Engineer: The site on this peptidylprolyl isomerase is lined with aromatic and aliphatic side chains and edged by loops with exposed backbone. How can an antibody Fv cover the greasy surface while satisfying the polar groups?

Target: MGVEKEVIQAGTGPKPVPGQNVTVHCTGYGKNGDLSQKFWSTKDPGQQPFTFKIGQGQVIKGWDEGVLGMQLGEVARLRCTPDYAYGAGGFPAWGIQPNSALVFEIEVLRAQ

Starting design: VH: QVQLQESGPGLVKPSETLSLTCTVSGFSLSGYFWHWVRQAPGKGLEWLGVIFSNGNRFYNTPFTSRLTISVDTSKNQFSLKLSSVTAADTAVYYCARGDGSALEHWGQGTLVTVSS VL: EIVLTQSPDFQSVTPKEKVTITCRASQSVKNYLHWYQQKPDQSPKLLIKHASTLESGIPSRFSGSGSGTDFTLTINSLEAEDAATYYCQQSDHLPFTFGQGTKLEIK

The predicted pose of the binder on its target:
């Protein structure tokens, strides 16, 4: 029950393999407990696409598990429980309260 | 036992880019917030910015055009680049781990002097 | 941007006495106010988080109180090793900000 995926746009080709570098765009929702309110996006000024090594515990669990199920070019919403997102502490200055469920809309740009 | 260590050149010429790396040992970068803070000689603490392990980042307003904070999860490192430096950027630079609120673990700091 | 104003800027104190340092925020930061100690040539060390929670390993003579805009760090029975500069920091708003610091010296 940690992460649930809803496909928004189908991708093509294989899903990432653990250990690959995956580059994504992401928009995060759940500001002040409201899953319709954005708190951050890689598309915001001063942000950029993010690359991480998938399946190796280098990012929050929601991304590490959710993105493994996503093809190149896929856009999906990942609904994450708090322990799969920012956890017990949150980040109050970003509007992420302690123990917040979050939604991430992720686009897979590259997988290598 | 979390340890943070700043590294990089101690002397940078005006107009060039200051580049520092914080190496983290004892813990993965995942699930924590990684900060840069500096302190000009004889002055107080100045918060520069933060990055979370998923790339979410925020830079203090005076630095938004010059500052880049990045993570390299494969090396368990995060970094600072500050472009177009002047003598006003001379400071001890600290990296720190945060819990979303407080900065609970700090590196030892590294002095960077901006001088011709 | 939240301005944190500490008082006093400097205080010379006698060992064993009680010391009080205040931090005032320009607007409410709820309980997201933290205190640090920085000794000469050392990194800051977190003492108190969320206004009043003492960090593990910090002596019980340190305590914090307050909420909203007015916060206090108290050192009961000052020790010589407590000579340092103390900073408050808020995390309710971005950017995070620090107070200007309070320097304590021992007589």
């Amino acid at each position: 029950m940690g992460v649930e995926k809803e496909v928004i746009q189908a991708g093509t080709g294989p899903k990432p393999v653990p250990g690959q570098n995956v580059t994504v765009h992401c928009t995060g929702y759940g500001k002040n407990g409201d899953l319709s309110q954005k708190f951050w996006s890689t598309k915001d000024p001063g942000q950029q696409p993010f690359t991480f090594k998938i399946g190796q515990g280098q990012v929050i669990k929601g991304w590490d598990e959710g993105v493994l199920g996503m093809q190149l070019g896929e856009v999906a919403r990942l609904r994450c429980t708090p322990d799969y997102a920012y956890g017990a502490g949150g980040f109050p200055a970003w509007g992420i309260q302690p123990n917040s469920a979050l939604v991430f809309e992720i686009e897979v740009l590259r997988a290598q | 036992q979390v340890q943070l260590q700043e590294s990089g050149p101690g002397l940078v010429k005006p107009s060039e880019t200051l580049s520092l790396t914080c190496t983290v040992s004892g813990f993965s970068l995942s699930g924590y917030f990684w900060h840069w803070v500096r302190q000009a000689p004889g002055k107080g603490l100045e918060w520069l910015g933060v990055i979370f392990s998923n790339g979410n980042r925020f830079y203090n307003t005076p630095f938004t055009s010059r500052l880049t904070i990045s993570v390299d999860t494969s090396k368990n490192q995060f970094s600072l680049k500050l472009s177009s430096v002047t003598a006003a950027d001379t400071a001890v630079y600290y990296c720190a781990r945060g819990d979303g609120s407080a900065l609970e673990h700090w590196g030892q700091g590294t002095l960077v002097t901006v001088s011709s | 941007e939240i301005v944190l104003t500490q008082s006093p800027d400097f205080q010379s104190v006698t060992p064993k006495e009680k010391v009080t340092i205040t931090c005032r925020a320009s607007q409410s930061v709820k309980n997201y106010l933290h205190w640090y100690q920085q000794k000469p040539d050392q990194s800051p060390k977190l003492l108190i988080k969320h206004a009043s929670t003492l960090e593990s390993g910090i002596p019980s003579r340190f305590s914090g109180s307050g909420s909203g805009t007015d916060f206090t760090l108290t050192i009961n029975s000052l020790e010589a090793e407590d000579a340092a500069t103390y900073y408050c920091q808020q995390s309710d708003h971005l950017p995070f900000t620090f107070g200007q610091g309070t320097k304590l010296e021992i007589k």

Analyst: All structures and outcomes here are predictions, with no binding measurements behind them. Binder residues carry HC or LC, for heavy or light chain, and unmarked residues are the target's. Numbering is sequential along each chain.

Engineer: What happens with HC asparagine 56 to isoleucine and LC aspartate 92 to methionine?

Analyst: The asparagine lies against Trp40 and Trp94, hydrogen bonding to Trp40, while the aspartate grazes Pro92 and Ala93. The variant greatly underperforms the start in silico. Isoleucine keeps both tryptophans without the bond, methionine adds nothing, and HC Val50 and HC Phe52 lose Trp94. A branched side chain may unsettle its neighbours.

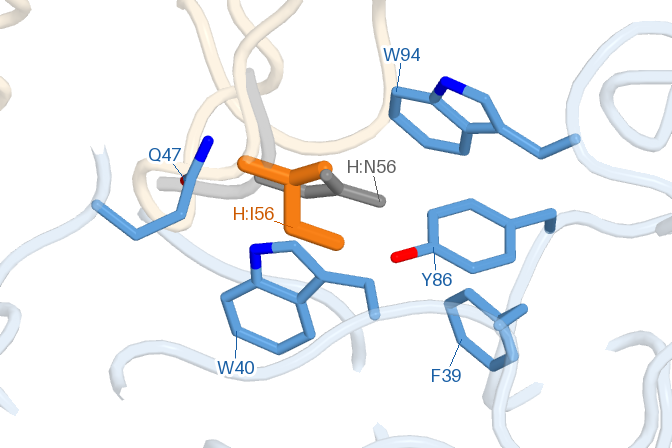
HC asparagine 56 (gray) to isoleucine (orange), with target residues including Trp40 and Trp94 in blue. Here and below, any dashes link polar atoms that lie close in one sampled model; a bond that most other predictions lack is treated as absent in the text.

Engineer: And HC glycine 55 to leucine with LC serine 91 to phenylalanine?

Analyst: The glycine skims Trp40, Gln47 and Phe50, the serine Pro92 and Ala93. A much weaker binder is expected. No reliable pose emerges, perhaps because one or both positions lack room.

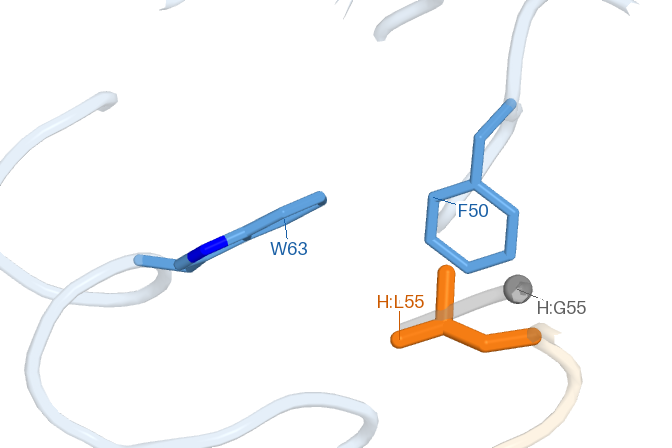
HC glycine 55 to leucine, with Phe50 and Trp63.

Engineer: What about HC phenylalanine 33 to isoleucine and HC arginine 57 to asparagine?

Analyst: The ring meets Tyr86, Phe91 and Trp94, and the arginine's backbone bonds to Gln47. This pair underperforms in silico. Asparagine also bonds to Gln47, but isoleucine reaches only Phe91, suggesting that spanning this aromatic cluster takes a ring.

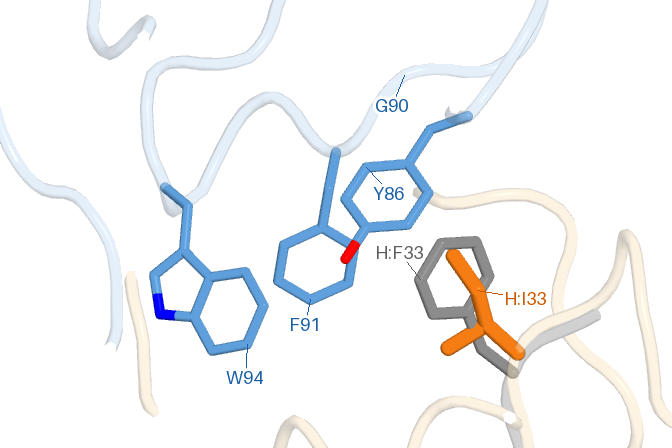
HC phenylalanine 33 to isoleucine, with Tyr86, Phe91 and Trp94.

Engineer: How do HC serine 30 to isoleucine and HC asparagine 54 to glutamate fare?

Analyst: The serine touches Gln58 and bonds to the Val59 backbone; the asparagine contacts Trp40 and Trp63 and bonds to Tyr86. The variant outperforms the start in silico and becomes the working design. Isoleucine covers Gln58, Val59 and Ile60. Glutamate lies against Val59, Ile60 and Trp63 and bonds to the Ile60 backbone, whose amide plausibly suits a carboxylate. Either substitution could be responsible.

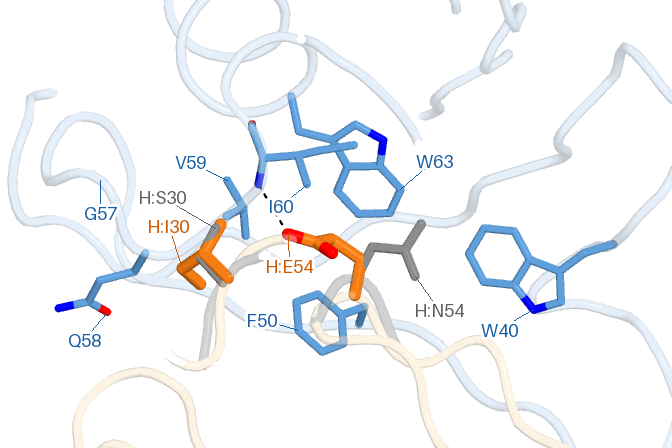
HC serine 30 to isoleucine and HC asparagine 54 to glutamate, with Val59, Ile60 and Trp63.

Engineer: And HC asparagine 56 to glutamine with HC arginine 57 to lysine?

Analyst: The asparagine, still against Trp40 and Trp94, now bonds to Tyr86; the arginine's backbone holds Gln47. The variant is expected to bind more weakly than the working design. Those contacts all survive, and although HC Val50 loses Phe91, the cause is unclear.

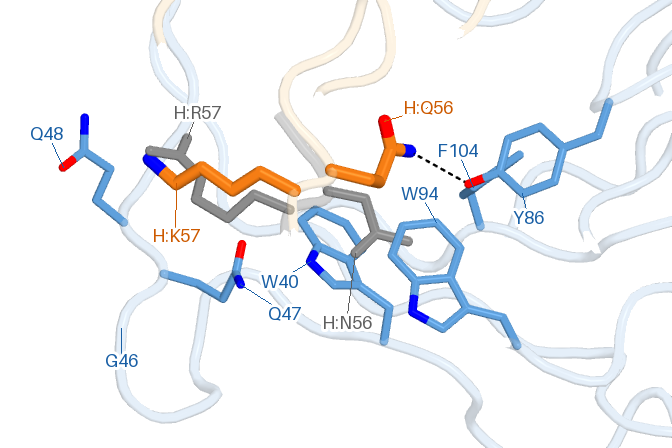
HC asparagine 56 to glutamine and HC arginine 57 to lysine, with Trp40, Gln47 and Tyr86.

Engineer: What of LC leucine 94 to tyrosine and LC phenylalanine 96 to tyrosine?

Analyst: Both original residues touch Phe91, and the leucine also meets Ala93 and Trp94. In silico, the variant underperforms badly. It has no dependable pose; burying hydroxyls against this nonpolar patch may be costly.

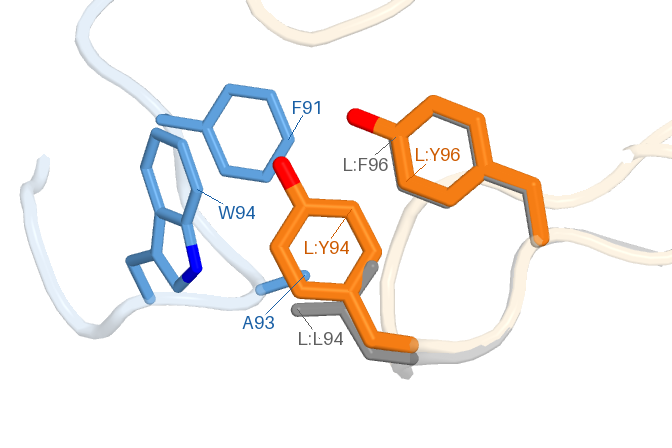
LC leucine 94 and LC phenylalanine 96 to tyrosine, overlaid on the earlier pose beside Phe91, Ala93 and Trp94.

Engineer: And HC phenylalanine 52 to isoleucine with HC glutamate 54 to tyrosine?

Analyst: The phenylalanine rests on Ile60 and Tyr86, and the glutamate holds the Ile60 backbone. This is expected to be a far weaker binder. Isoleucine meets Tyr86, Phe91 and Trp94, while tyrosine packs widely and bonds to Tyr86. However, the Ile60 bond disappears, HC Arg57 loses Gln47 and HC Val71 loses Phe50. Extra packing apparently cannot compensate.

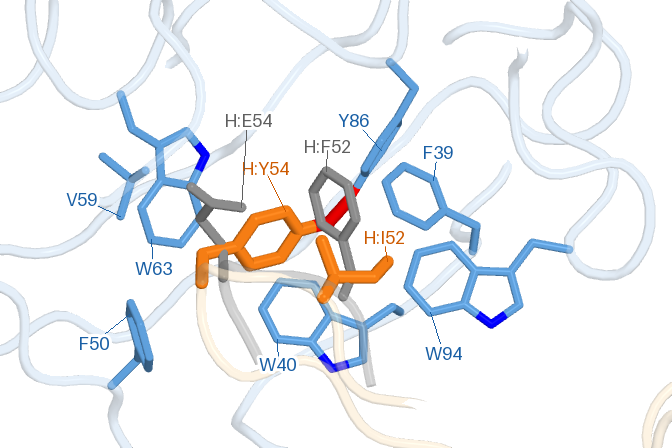
HC phenylalanine 52 to isoleucine and HC glutamate 54 to tyrosine, with Trp40, Trp63 and Tyr86.

Engineer: How about HC valine 50 to leucine and LC tyrosine 32 to isoleucine?

Analyst: The valine contacts Phe91 and Trp94, the tyrosine Pro92. The pair underperforms heavily in silico. Leucine keeps only Phe91, and isoleucine stays on Pro92. Aromatic rings pack well against proline, so losing that ring may matter, as may losing Trp94.

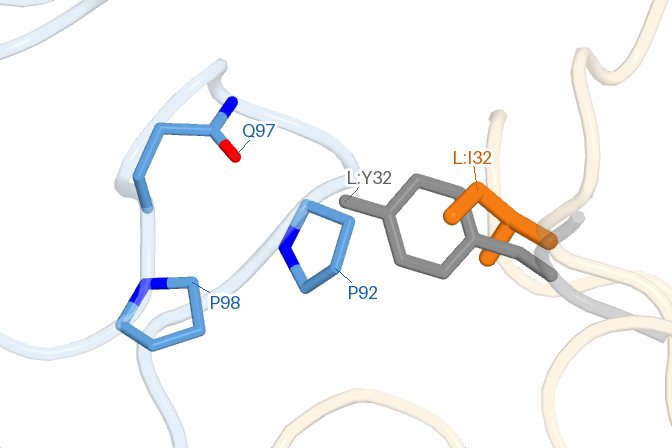
LC tyrosine 32 to isoleucine, with Pro92, Gln97 and Pro98.

Engineer: And HC aspartate 99 to tyrosine with LC tyrosine 32 to histidine?

Analyst: The aspartate brushes Gly89 and Gly90, and LC Tyr32 sits on Pro92. Weaker binding is expected. The new tyrosine contacts Ala85 and Tyr86 and bonds to the Ala85 backbone, while histidine moves to Pro98. Leaving Pro92 may outweigh those gains.

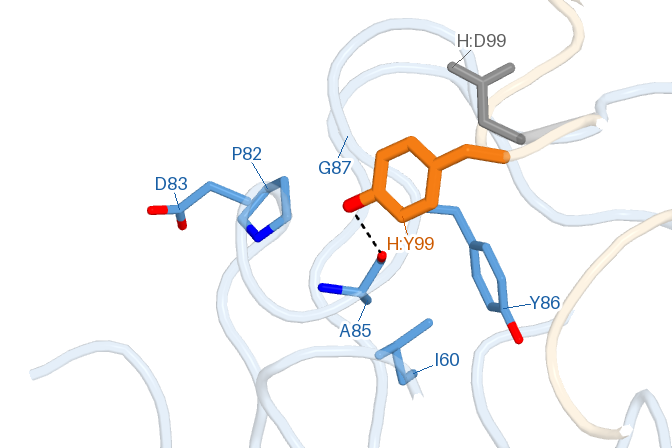
HC aspartate 99 to tyrosine near Ala85 and Tyr86, with the old binder overlaid on the new pose.

Engineer: What follows from HC isoleucine 30 to tyrosine and HC phenylalanine 52 to leucine?

Analyst: The isoleucine spans Gln58 to Ile60, and the phenylalanine touches Ile60 and Tyr86. The variant roughly matches the working design in silico and is not kept. Tyrosine reaches Gly57, Val59, Ile60 and Lys61; leucine meets Tyr86 and Trp94. Both may be tolerated, or their effects may cancel.

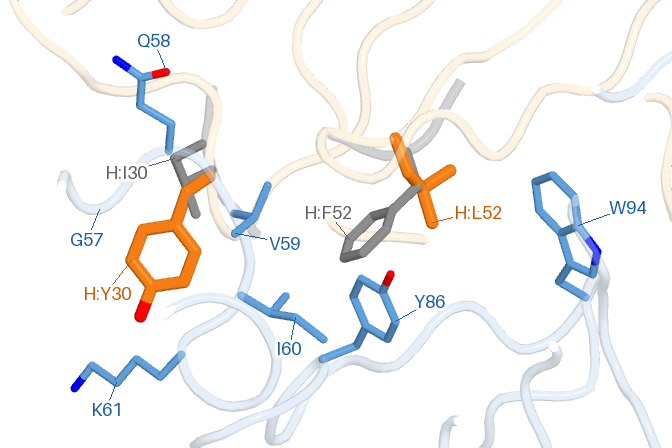
HC isoleucine 30 to tyrosine and HC phenylalanine 52 to leucine, with Ile60, Lys61 and Tyr86.

Engineer: And HC isoleucine 30 to glycine with LC leucine 94 to phenylalanine?

Analyst: The isoleucine covers that same loop, the leucine Phe91, Ala93 and Trp94. This variant is expected to be a stronger binder and becomes the working design. Glycine bonds to Gly57, backbone to backbone, and HC Thr73 now bonds to the Lys53 backbone. Phenylalanine keeps leucine's partners. A closer backbone approach, aromatic packing or both could explain the gain.

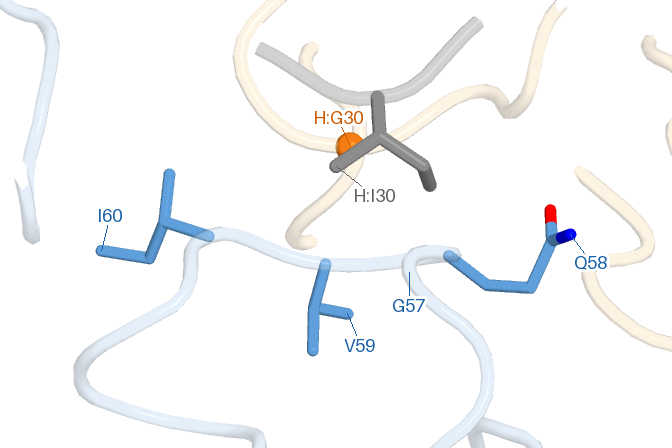
HC isoleucine 30 to glycine, with Gly57, Gln58, Val59 and Ile60.

Engineer: What about HC glycine 30 to glutamine and LC phenylalanine 94 to tryptophan?

Analyst: The glycine holds Gly57, and the ring meets Phe91, Ala93 and Trp94. The variant underperforms by a wide margin in silico. Its placement is uncertain. Since HC position 30 accepts large residues in earlier variants, an oversized tryptophan seems the likelier cause.

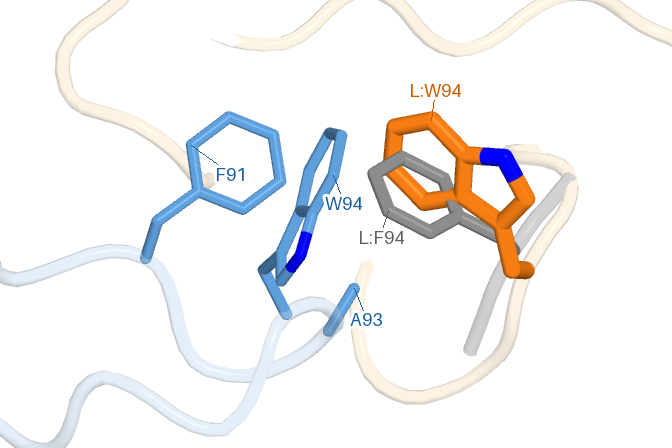
LC phenylalanine 94 to tryptophan, overlaid on the earlier pose beside Phe91, Ala93 and Trp94.

Engineer: And HC serine 53 to isoleucine with HC glycine 100 to phenylalanine?

Analyst: The serine lightly touches Phe50 and Gln58 to Ile60; the glycine skims Gly90 to Pro92. Binding is expected to be much weaker. Isoleucine presses on Gln58 and Val59, and phenylalanine on Ala88 and Gly89, but HC Gly30 loses its bond and HC Glu54 its packing against Tyr86. The bulk may displace existing contacts.

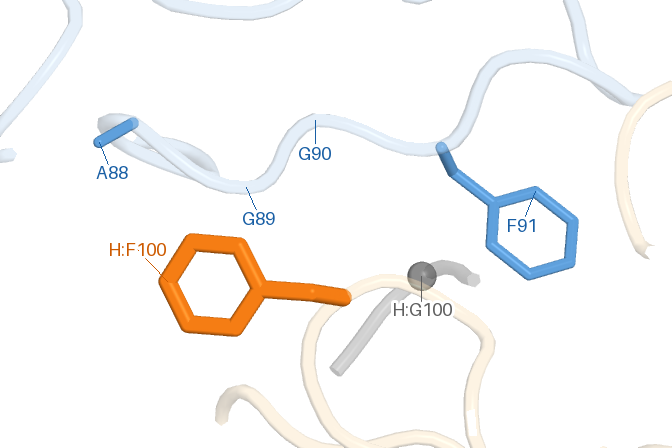
HC glycine 100 to phenylalanine, with Ala88, Gly89, Gly90 and Phe91.

Engineer: How do HC phenylalanine 52 to isoleucine and HC asparagine 56 to aspartate compare?

Analyst: The ring now contacts Tyr86, Phe91 and Trp94, the asparagine Trp40 and Trp94. This variant underperforms in silico. Isoleucine retains only Trp94, while aspartate bonds to Trp40, Gln47 and Trp94. Those bonds may not repay the lost packing and the cost of burying a charge.

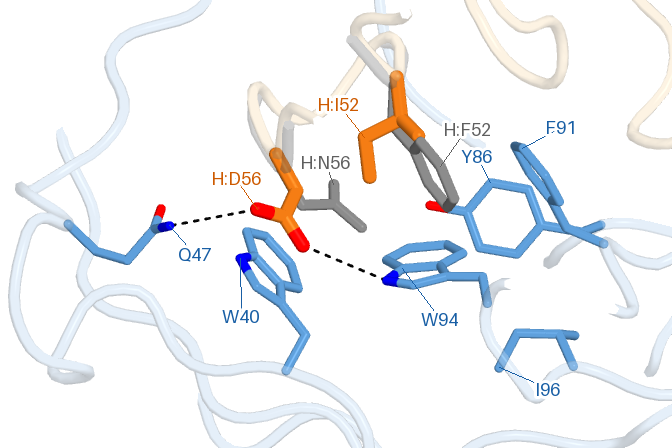
HC phenylalanine 52 to isoleucine and HC asparagine 56 to aspartate, with Trp40, Gln47 and Trp94.

Engineer: And HC serine 28 to asparagine with HC glycine 100 to glutamate?

Analyst: The serine grazes Gln56, Gly57 and Gln58, the glycine Gly90 to Pro92. Expected binding is about unchanged, so the working design stays. Asparagine bonds to the Gln56 backbone and contacts Gly57 and Gln58; glutamate meets Gly89. These contacts may merely replace ones with water.

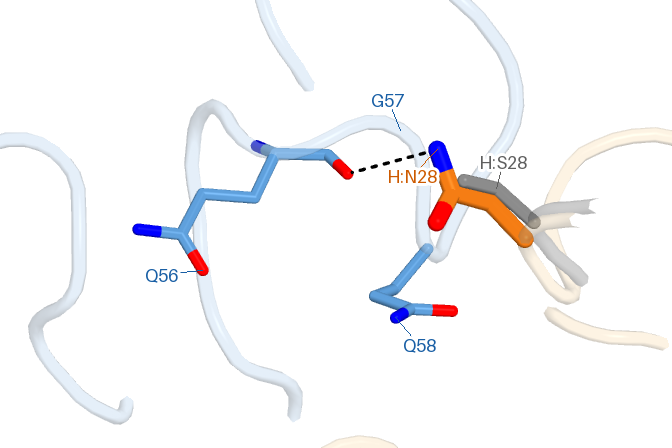
HC serine 28 to asparagine, with Gln56, Gly57 and Gln58.

Engineer: What of HC serine 28 to threonine and HC asparagine 56 to methionine?

Analyst: The serine just reaches Gln56, Gly57 and Gln58, and the asparagine lies against Trp40 and Trp94. The variant outperforms the working design in silico and replaces it. Threonine contacts Gly57 and Gln58 and bonds to the Gly57 backbone. Methionine keeps both tryptophans and adds Phe39 and Tyr86. Its flexible, nonpolar chain plausibly suits that aromatic pocket, though neither substitution is tested alone.

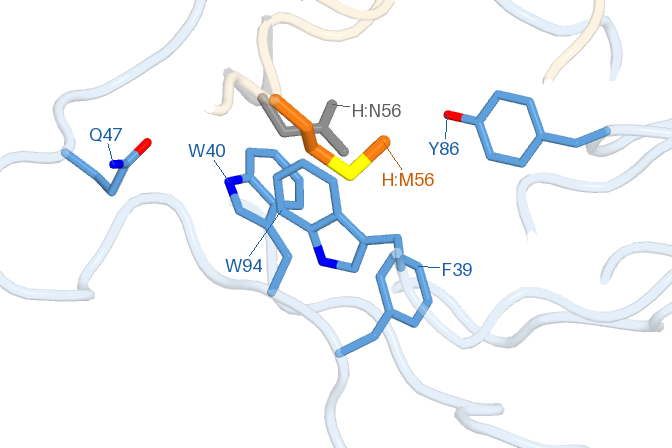
HC asparagine 56 to methionine, with Phe39, Trp40, Tyr86 and Trp94.

Engineer: And HC phenylalanine 33 to isoleucine with HC serine 53 to threonine?

Analyst: The ring rests on Tyr86 and Phe91; the serine brushes Phe50 and Gln58 to Ile60. A far weaker binder is expected. Isoleucine again keeps only Phe91, threonine makes little contact, and HC Thr28 and HC Leu29 lose contacts with Gln58. Both the missing ring and the added branch may contribute.

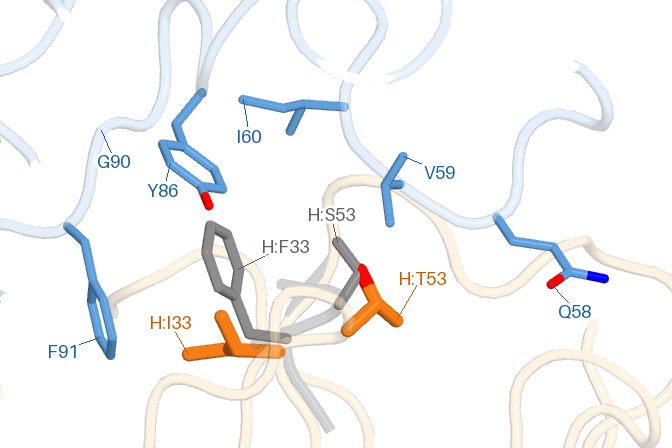
HC phenylalanine 33 to isoleucine and HC serine 53 to threonine, with Gln58, Tyr86 and Phe91.

Engineer: Which design comes out best overall?

Analyst: The one carrying HC Thr28, HC Gly30, HC Glu54, HC Met56 and LC Phe94. It far outperforms the start in silico, with a confidently predicted interface.

Final design: VH: QVQLQESGPGLVKPSETLSLTCTVSGFTLGGYFWHWVRQAPGKGLEWLGVIFSEGMRFYNTPFTSRLTISVDTSKNQFSLKLSSVTAADTAVYYCARGDGSALEHWGQGTLVTVSS VL: EIVLTQSPDFQSVTPKEKVTITCRASQSVKNYLHWYQQKPDQSPKLLIKHASTLESGIPSRFSGSGSGTDFTLTINSLEAEDAATYYCQQSDHFPFTFGQGTKLEIK

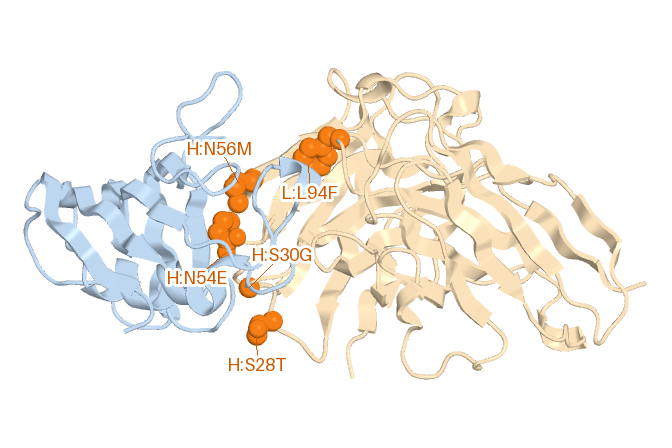
The final complex, with the target pale blue, the binder pale orange and side chains differing from the start as orange spheres.

Engineer: What does this target want from a binder?

Analyst: Substitutions come in pairs, so individual preferences are inferences. The predictions favor rings around Tyr86, Phe91, Pro92 and Trp94, supplied by HC Phe33, HC Phe52, LC Tyr32, LC Phe94 and LC Phe96. They favor a flexible, nonpolar HC Met56 beside Trp40, and HC Glu54 bonding to Tyr86 and the Ile60 backbone. Small HC Thr28 and HC Gly30 hold the Gly57 backbone, while framework residues such as HC Val71 and HC Thr73 extend the interface.

They disfavor isoleucine at HC 33, 52 and 56, added bulk at HC 50, 53 and 55 or LC 91, tyrosine or tryptophan at LC 94, and tyrosine at LC 96. New contacts often fail to help when established ones are lost.